Q: What surface of the target, 5-formyltetrahydrofolate cyclo-ligase from Bacillota, does this 94-residue minibinder cover?

Target: MSKNELRKNVIAGRNAMPLHQIEATSAAIADKVLALPEYIRATTVMAYVDFRNEVQTAFINKSILQQGKRLVVPITDVANKKLIPSQVIHFPNDLTPGTWGILEPKPECVRPVEPGEIDLVIIPGVAFDTAGNRLGYGGGFYDRFLLRIRKDATLVSLAFELQVRPNVYPGEYDVPIHILITEDRVLDFRPKC

Starting binder: GYLSDEEMEAYWDQLAEILSSAQKSGKFTKAQANSVLFLFILLANELGFTKSEIKKLFKILKKNLEFGDVTDEELEEMFDEALEAVEEAEEEEN

Here is the predicted structure of the unmutated complex.
């Protein structure tokens, strides 16, 4: 099975989830995020805005603002093959559909953030293993972006259990995550010597 | 039916190159518009977008990308042809 075959297989499974299950499971995942010590300590949190039956992040994103933290969301710059982290002051009112239909800051609401200012990144993906590897959507946007952030920033991914697979075919240039949160568990892949 | 990992990467690179070129020149040629629509549909299809979702994506692309002198009618025709071409490619693998 190739990476692309795995993507299609997992996305089909995720698309088959009823909306009420997506909502309930996403709420359980959000509670685990908000309880992470790394999240509680973070001042600046970058989080994706969910699309197409991903783990929903709206409650997390609203909570970041309500708790006095800085919310940062990605702008996808397809032409330059990069993500631009941008601060959000009014969620979701600062946002409009951008590349691929994902909500991104309106042009007048773009507030670029230096990647080194980000304490915690909530990273989307299609499939995850139990060793910290992530299979993304195929554009490499996060793998390139994550090279620019601070080394002690915490990398968190959210997934439904159906997205957890035995093999995600990790490549040489893929950046592993630190923590995976599902409806059932919190997996921390960092060494605990 | 599935693109190889190399094809996937190549199509992302091709899309980025066309968008960068159009951004630099300030507008799309008709050939560039046709290629962008095809690549977006192809990649969206590989990411499991439904036909209905791809049609919504097309409306977003028209709003967000300034296609210059390409009319709405020309864009609709390009979209319909690109969607048909992607569907035919999938059928030929059966």
């Amino acid at each position: 099975m190739s990476k692309n075959e795995l993507r299609k297989n997992v996305i089909a499974g995720r698309n088959a989830m009823p909306l009420h299950q997506i909502e309930a499971t996403s709420a359980a995942i959000a509670d685990k995020v908000l309880a992470l010590p790394e999240y509680i300590r973070a001042t600046t949190v970058m989080a994706y805005v969910d699309f197409r039956n991903e783990v929903q992040t709206a409650f997390i994103n609203k909570s970041i603002l309500q708790q006095g933290k800085r919310l940062v969301v990605p702008i996808t710059d397809v032409a330059n093959k990069k993500l631009i982290p941008s601060q959000v002051i009014h969620f979701p009112n600062d946002l409009t559909p951008g590349t691929w239909g994902i909500l991104e800051p309106k042009p007048e609401c773009v507030r670029p953030v230096e990647p080194g200012e980000i304490d915690l990144v909530i990273i989307p993906g299609v499939a995850f293993d139990t060793a910290g590897n992530r299979l993304g959507y195929g554009g490499g946007f996060y793998d390139r972006f994550l090279l620019r952030i601070r080394k002690d920033a915490t990398l968190v991914s959210l997934a439904f259990e159906l997205q957890v697979r035995p093999n995600v075919y990790p490549g040489e240039y893929d950046v592993p995550i630190h923590i995976l949160i599902t409806e059932d568990r919190v997996l921390d892949f960092r060494p605990k010597c | 039916g599935y693109l190889s990992d190399e094809e996937m990467e190549a199509y992302w690179d091709q899309l980025a190159e066309i968008l960068s070129s159009a951004q630099k020149s300030g507008k799309f040629t008709k050939a560039q518009a046709n290629s962008v629509l095809f690549l977006f549909i192809l990649l969206a299809n590989e990411l499991g977008f439904t036909k209905s979702e791809i049609k919504k994506l097309f409306k977003i692309l028209k709003k967000n990308l300034e296609f210059g002198d390409v009319t709405d009618e020309e864009l609709e025709e390009m979209f319909d042809e690109a969607l048909e071409a992607v569907e035919e490619a999938e059928e030929e693998e059966n």

A: It covers the target's N-terminal helix around Asn4 and Lys8, and loops bearing Phe51, Arg52, Val78, Trp100 and Tyr137. The structures, and every verdict on stronger, weaker or unchanged binding, are computed rather than measured. Each mutant carries binder substitutions and is compared with the parent, the best design so far.

Q: True or false: Gly1→Ser + Asn34→Arg would outperform the parent in binding.

A: True, as predicted, and it becomes the parent. Ser1 only grazes target Lys8, as glycine does, and position 34 has no steady contact either way. Binder Met8 and Phe40 gain packing on target Asn4 and Thr99 respectively, but the substituted residues offer no direct explanation.

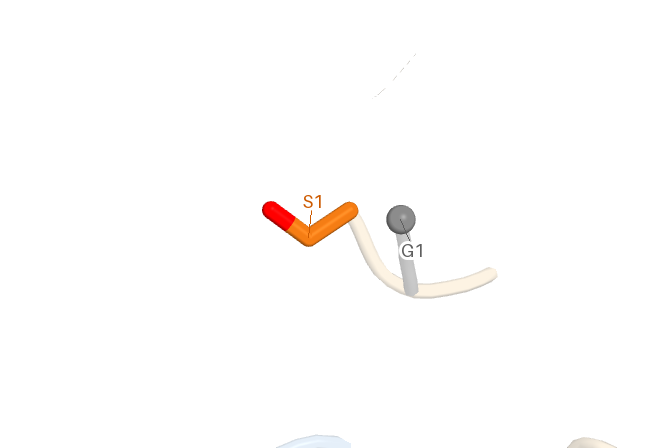
Gly1→Ser, with old in gray and new in orange; target residues, otherwise blue, are too distant to appear. These views use one predicted model apiece and draw its polar contacts as dashes; the text follows the consensus of the predictions, so the two can differ.

Q: Does Leu15→Gly + Glu46→Phe + Leu47→Phe favour or disfavour binding?

A: It is predicted to disfavour binding. Gly15 loses target Val78. Phe46 trades a hydrogen bond to target Asn4 and a salt bridge to Lys8 for packing, while Phe47 reaches target Ile11 but loses the backbone hydrogen bond to Arg52. The rings apparently cannot repay those losses.

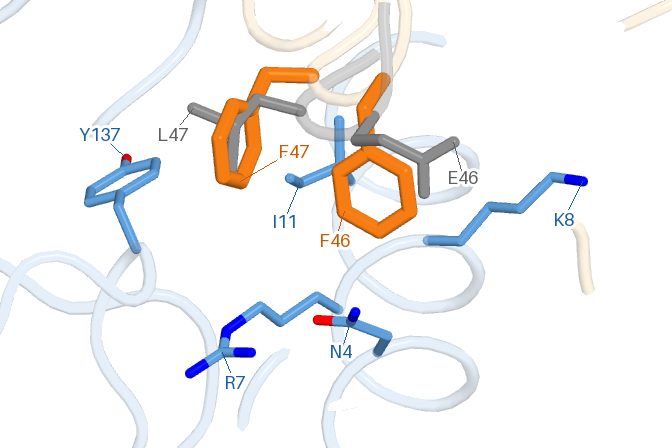
Leu47→Phe + Glu46→Phe beside target Asn4, Arg7, Lys8, Ile11 and Tyr137.

Q: What would you expect Asp5→Glu + Met8→Phe + Leu19→Ser to do to binding?

A: Probably nothing, so the parent stays. Glu5 exchanges hydrogen bonds to the target backbone for a salt bridge with Arg7. Phe8 extends beyond target Asn4 to Arg7, Tyr137 and Gly138, but Ser19 loses target Val78. Gains and losses may cancel.

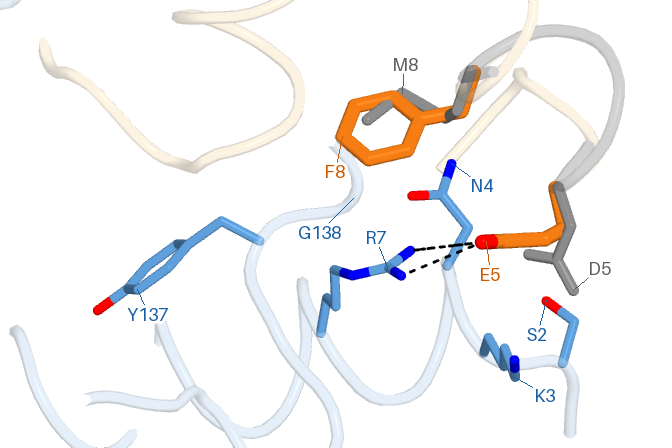
Met8→Phe + Asp5→Glu with target Lys3, Asn4, Arg7, Tyr137 and Gly138.

Q: True or false: Tyr2→Phe + Phe49→Val + Ala85→Glu would beat the parent.

A: False, it is predicted to underperform. Phe2 leaves target Glu5 and Lys8, and position 85 remains without steady contact. Phe49 rests against target Phe51 and Arg52, whereas valine, probably too short, only brushes Arg52.

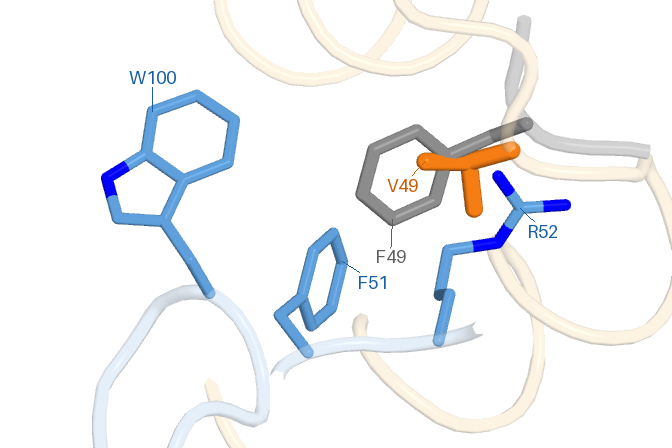
Phe49→Val with target Phe51, Arg52 and Trp100.

Q: Comment on whether Leu15→Lys + Ala16→Gln + Asn45→Ser favours binding.

A: It strongly disfavours predicted binding. Gln16 adds a hydrogen bond to target Ala79's backbone and Ser45 changes little, but Lys15 loses target Val78 and binder Leu43 loses target Trp100. A charge may suit this hydrophobic patch poorly.

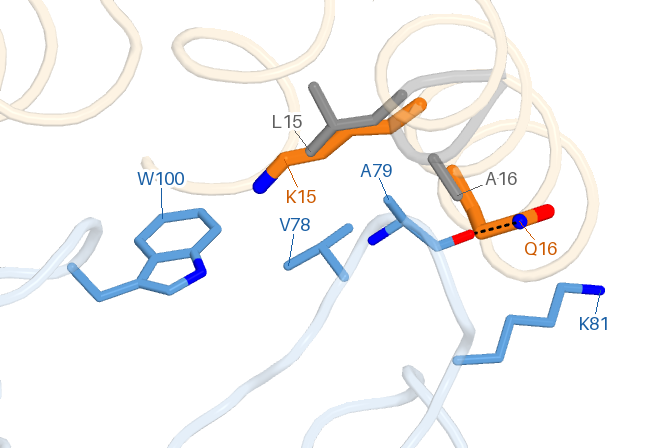
Ala16→Gln + Leu15→Lys near target Val78, Ala79, Lys81 and Trp100.

Q: How should Glu46→Lys + Asn64→Phe + Glu90→Gln affect binding, if at all?

A: The expectation is much weaker binding. Both glutamates give up salt bridges to target Lys8, and Lys46 puts a like charge nearby. Phe64 lies against target Gly98 and Thr99 but cannot keep asparagine's hydrogen bond to the Pro97 backbone. The lost polar pairings are a plausible cause.

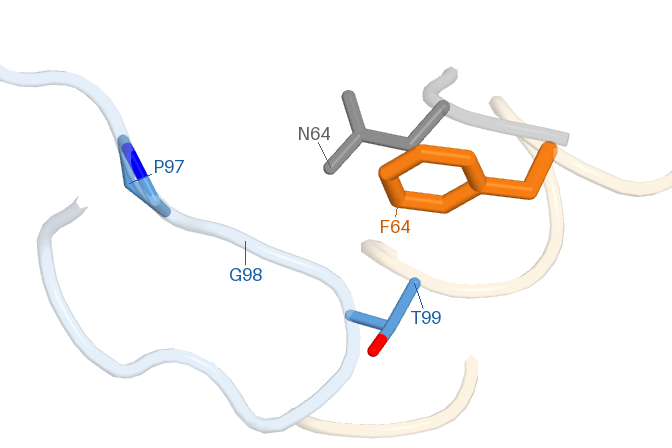
Asn64→Phe beside target Pro97, Gly98 and Thr99.

Q: True or false: the Trp12→Phe + Ala16→Met mutant would bind better than the parent.

A: False, it is computed to be far worse. Trp12 spans target Trp100, Gly138, Gly139 and Phe141, of which phenylalanine keeps only Gly139. Met16 reaches target Val78 and Trp100, but binder Leu15 loses that valine. The smaller ring may underfill its site while methionine crowds its neighbours.

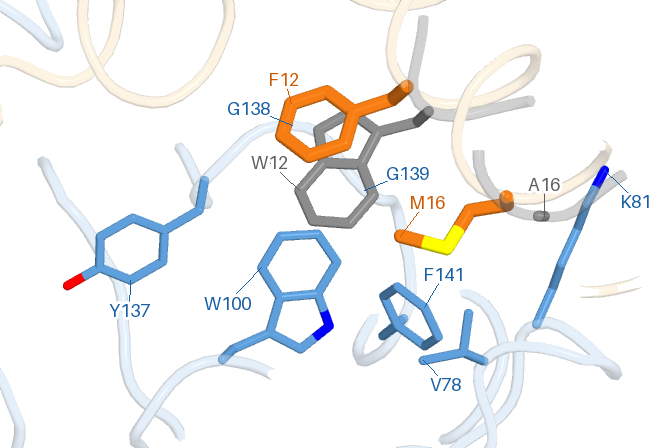
Trp12→Phe + Ala16→Met among target Val78, Lys81, Trp100, Gly139 and Phe141.

Q: Does Tyr2→Asn + Met8→Tyr + Gly48→Leu favour or disfavour binding?

A: It favours binding in the prediction and becomes the parent. Asn2 sheds packing, but Tyr8 keeps target Asn4, adds Arg7 and hydrogen-bonds to the Tyr137 backbone. Leu48 retains the backbone bond to target Arg52 and covers Lys8, Ile11 and Ala12, which glycine cannot reach. Binder Glu9 also engages target Arg7, Gly138 and Gly139. Added burial and polar pairing may both contribute.

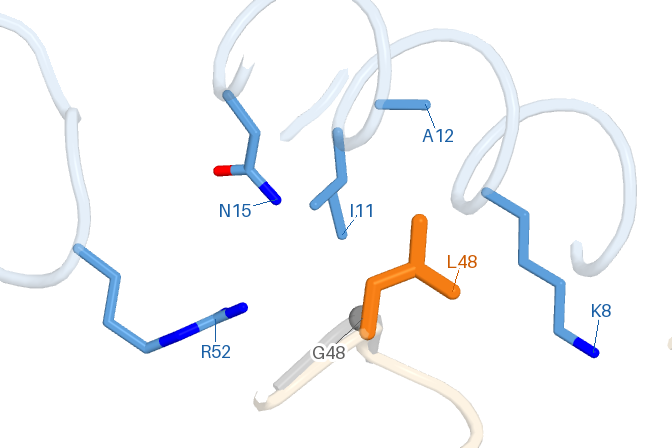
Gly48→Leu with target Lys8, Ile11, Ala12, Asn15 and Arg52.

Q: What would you expect from Ser4→Thr + Ala22→Gly + Phe49→Glu?

A: Much weaker predicted binding. Thr4 keeps its backbone bond to target Asn4, and position 22 has no steady contact. Glu49 abandons target Phe51 and Arg52 for Ala12 and Asn15, while binder Glu46 loses its salt bridge. Losing the aromatic packing probably matters, though glycine could also loosen the first helix.

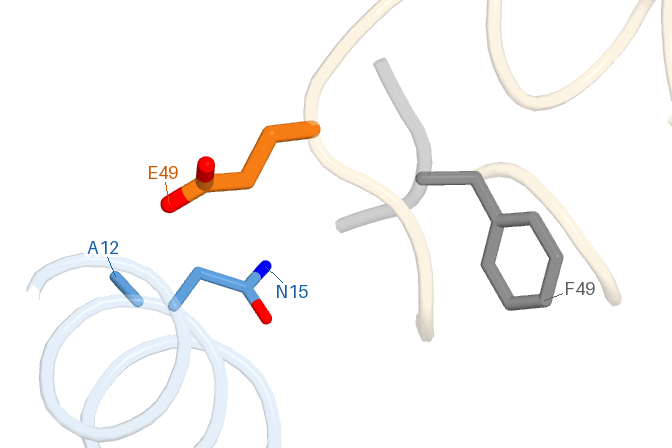
Phe49→Glu near target Ala12 and Asn15, with the parent overlaid on the new pose.

Q: True or false: Gln23→Arg + Asn64→His would outperform the parent.

A: False, the prediction is a tie. Arg23 gains a salt bridge to target Asp77, and His64 keeps the bond to target Pro97 while adding Gly98 and Thr99. Binder Glu9 loses its salt bridge, perhaps offsetting this. The parent stays.

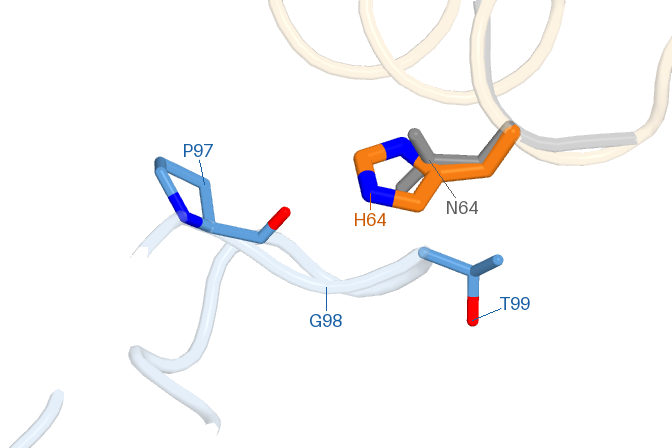
Asn64→His with target Pro97, Gly98 and Thr99.

Q: Comment on whether Phe49→Glu + Asn64→His favours binding.

A: It strongly disfavours modelled binding. Glu49 again leaves target Phe51 and Arg52, now hydrogen-bonding to Asn15, and His64 bonds to target Thr99 instead of Pro97. Since the previous mutant tolerates His64, Glu49 is the likely cause.

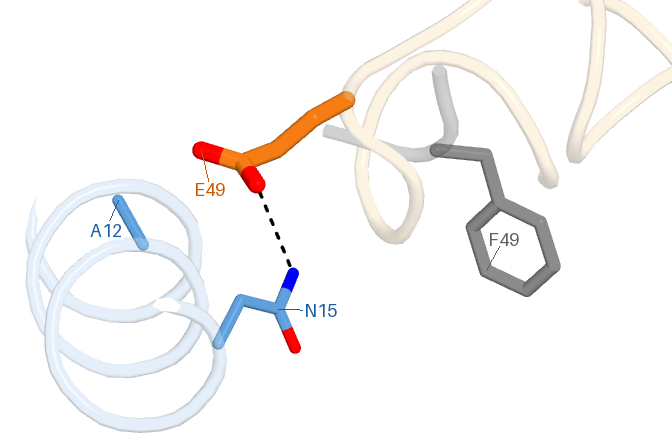
Phe49→Glu beside target Ala12 and Asn15, with the parent superimposed on the mutant's pose.

Q: What should Gln23→Arg + Phe49→Glu + Glu92→Ala do to binding?

A: Weaken it greatly, by prediction. Arg23 again pairs with target Asp77, and position 92 has no steady contact. Glu49 touches only target Ala12, and binder Leu48 slips off target Lys8 and Ile11. The extra salt bridge apparently cannot replace the ring.

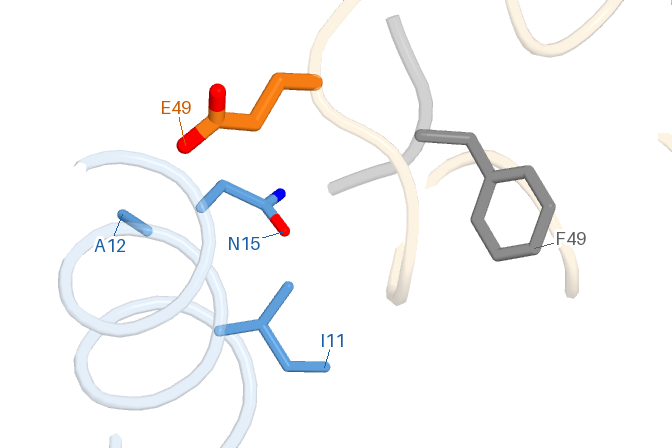
Phe49→Glu with target Ile11, Ala12 and Asn15, the parent laid onto the new pose.

Q: True or false: Tyr8→Lys + Phe49→Leu + Glu53→Arg would beat the parent.

A: False, it is expected to fall far short. Binder Lys8 loses the bond to target Tyr137 and sits near Arg7. Leu49 keeps target Arg52 but loses Phe51, and Arg53 forfeits the salt bridge to target Arg52. Both new positive charges face arginines, so repulsion probably contributes.

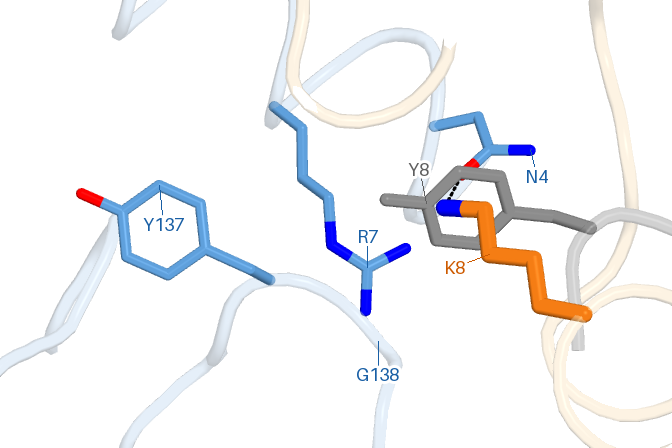
Tyr8→Lys among target Asn4, Arg7, Tyr137 and Gly138.

Q: Does Asn45→Ala + Leu65→Val favour or disfavour binding?

A: It is predicted to do neither, and the parent stays. Neither position steadily touches the target before or after, which fits a tie.

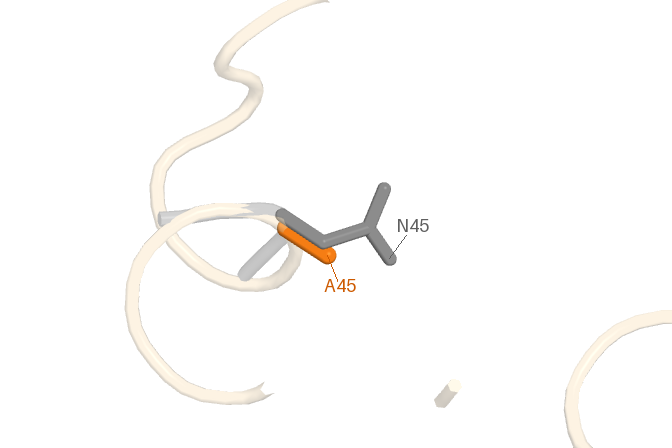
Asn45→Ala, with no target residue near enough to draw.

Q: What would you expect Ser20→Ala + Phe28→Leu to do?

A: Probably weaken binding greatly, though the mutant's computed placement is unreliable. In the parent, Ser20 touches target Ala79 and Phe28 has no steady target contact. Phe28 might support the binder's fold, but the contacts cannot explain this result.

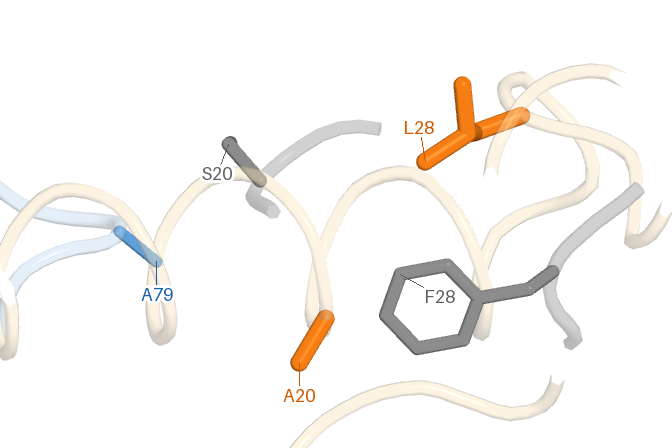
Ser20→Ala + Phe28→Leu with target Ala79, the mutant laid onto the parent's pose.

Q: True or false: Ser1→Ala + Asp13→Tyr + Leu47→Phe would outperform the parent.

A: False, predicted binding is weaker. Ala1 gains a backbone bond to target Lys8, but Tyr13 replaces a salt bridge to target Lys81 with packing. Phe47 moves from target Ile11 to Trp100 and Tyr137, and binder Glu9 loses its contacts. The lost charge pairs may outweigh the new packing.

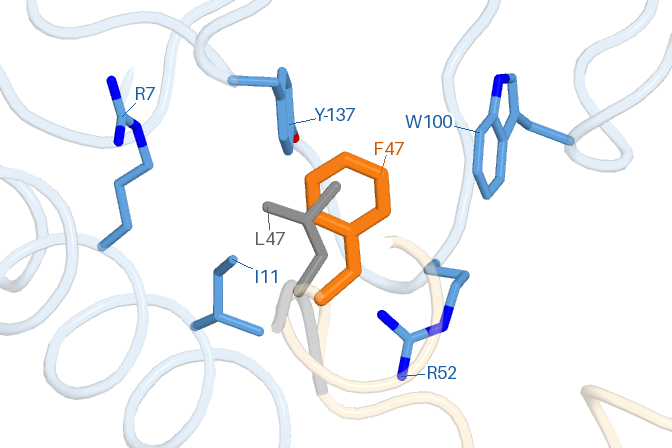
Leu47→Phe among target Arg7, Ile11, Arg52, Trp100 and Tyr137.

Q: Comment on whether Thr50→Ser + Asn64→His favours binding.

A: It makes no predicted difference and is not kept. Position 50 has no steady contact, and His64 preserves the bond to target Pro97. Binder His64 and Leu61 meet target Thr99 as binder Phe40 leaves it, seemingly an even exchange.

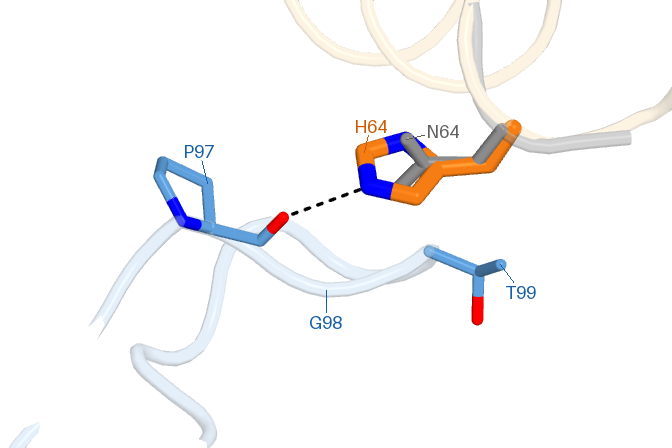
Asn64→His near target Pro97, Gly98 and Thr99.

Q: How should Leu43→Gln + Glu53→Ile + Leu57→Lys affect binding?

A: It is expected to weaken it. Both leucines give up packing against target Trp100, although Lys57 hydrogen-bonds to its backbone, and Ile53 loses the salt bridge to target Arg52. Polar groups beside the ring and a hydrophobe opposite the charge seem mismatched.

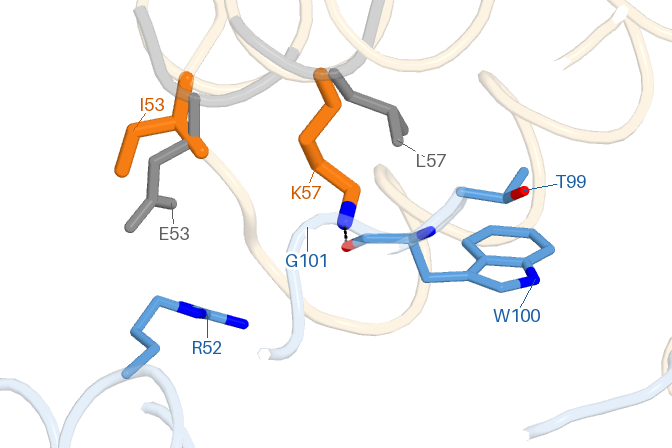
Leu57→Lys + Glu53→Ile with target Arg52, Thr99, Trp100 and Gly101.

Q: Which design is best overall?

A: The one carrying Gly1→Ser + Tyr2→Asn + Met8→Tyr + Asn34→Arg + Gly48→Leu. Its predicted binding is far better than the starting design's, and its interface is modelled confidently.

Final binder: SNLSDEEYEAYWDQLAEILSSAQKSGKFTKAQARSVLFLFILLANELLFTKSEIKKLFKILKKNLEFGDVTDEELEEMFDEALEAVEEAEEEEN

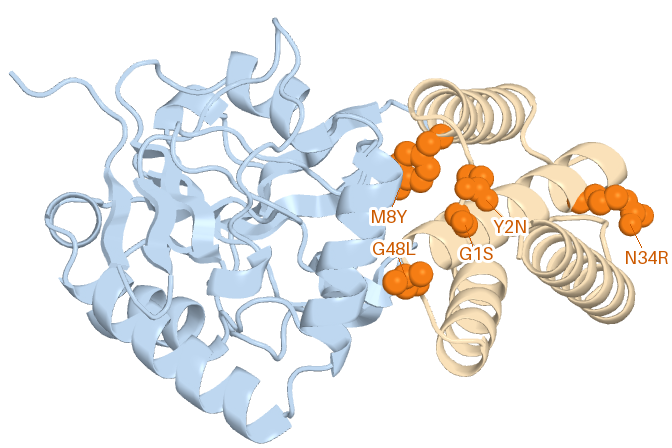
The final complex, with the target pale blue, the binder pale orange and substituted side chains as orange spheres.

Q: What does this target want from a binder?

A: The predictions favour aromatic anchors: Phe49 against target Phe51 and Arg52, and Trp12 across target Trp100 and the glycine-rich loop. They also favour Tyr8 bonding to the target backbone and Leu48 covering the target's first helix. Leucines suit binder positions 15 and 19 by target Val78, 43 and 57 by target Trp100, and 47 by target Ile11.

Around this packing they favour acids, with binder Glu9, Asp13, Glu46 and Glu53 facing target Arg7, Lys81, Lys8 and Arg52 respectively. Binder position 64 accepts asparagine or histidine as a hydrogen-bond donor.

They disfavour shrinking the anchors, polar replacements for Leu15, Leu43 and Leu57, phenylalanine at 47, and positive charges facing the target's basic residues. Because the substitutions come in groups, these preferences are inferences, the firmest being to keep Phe49.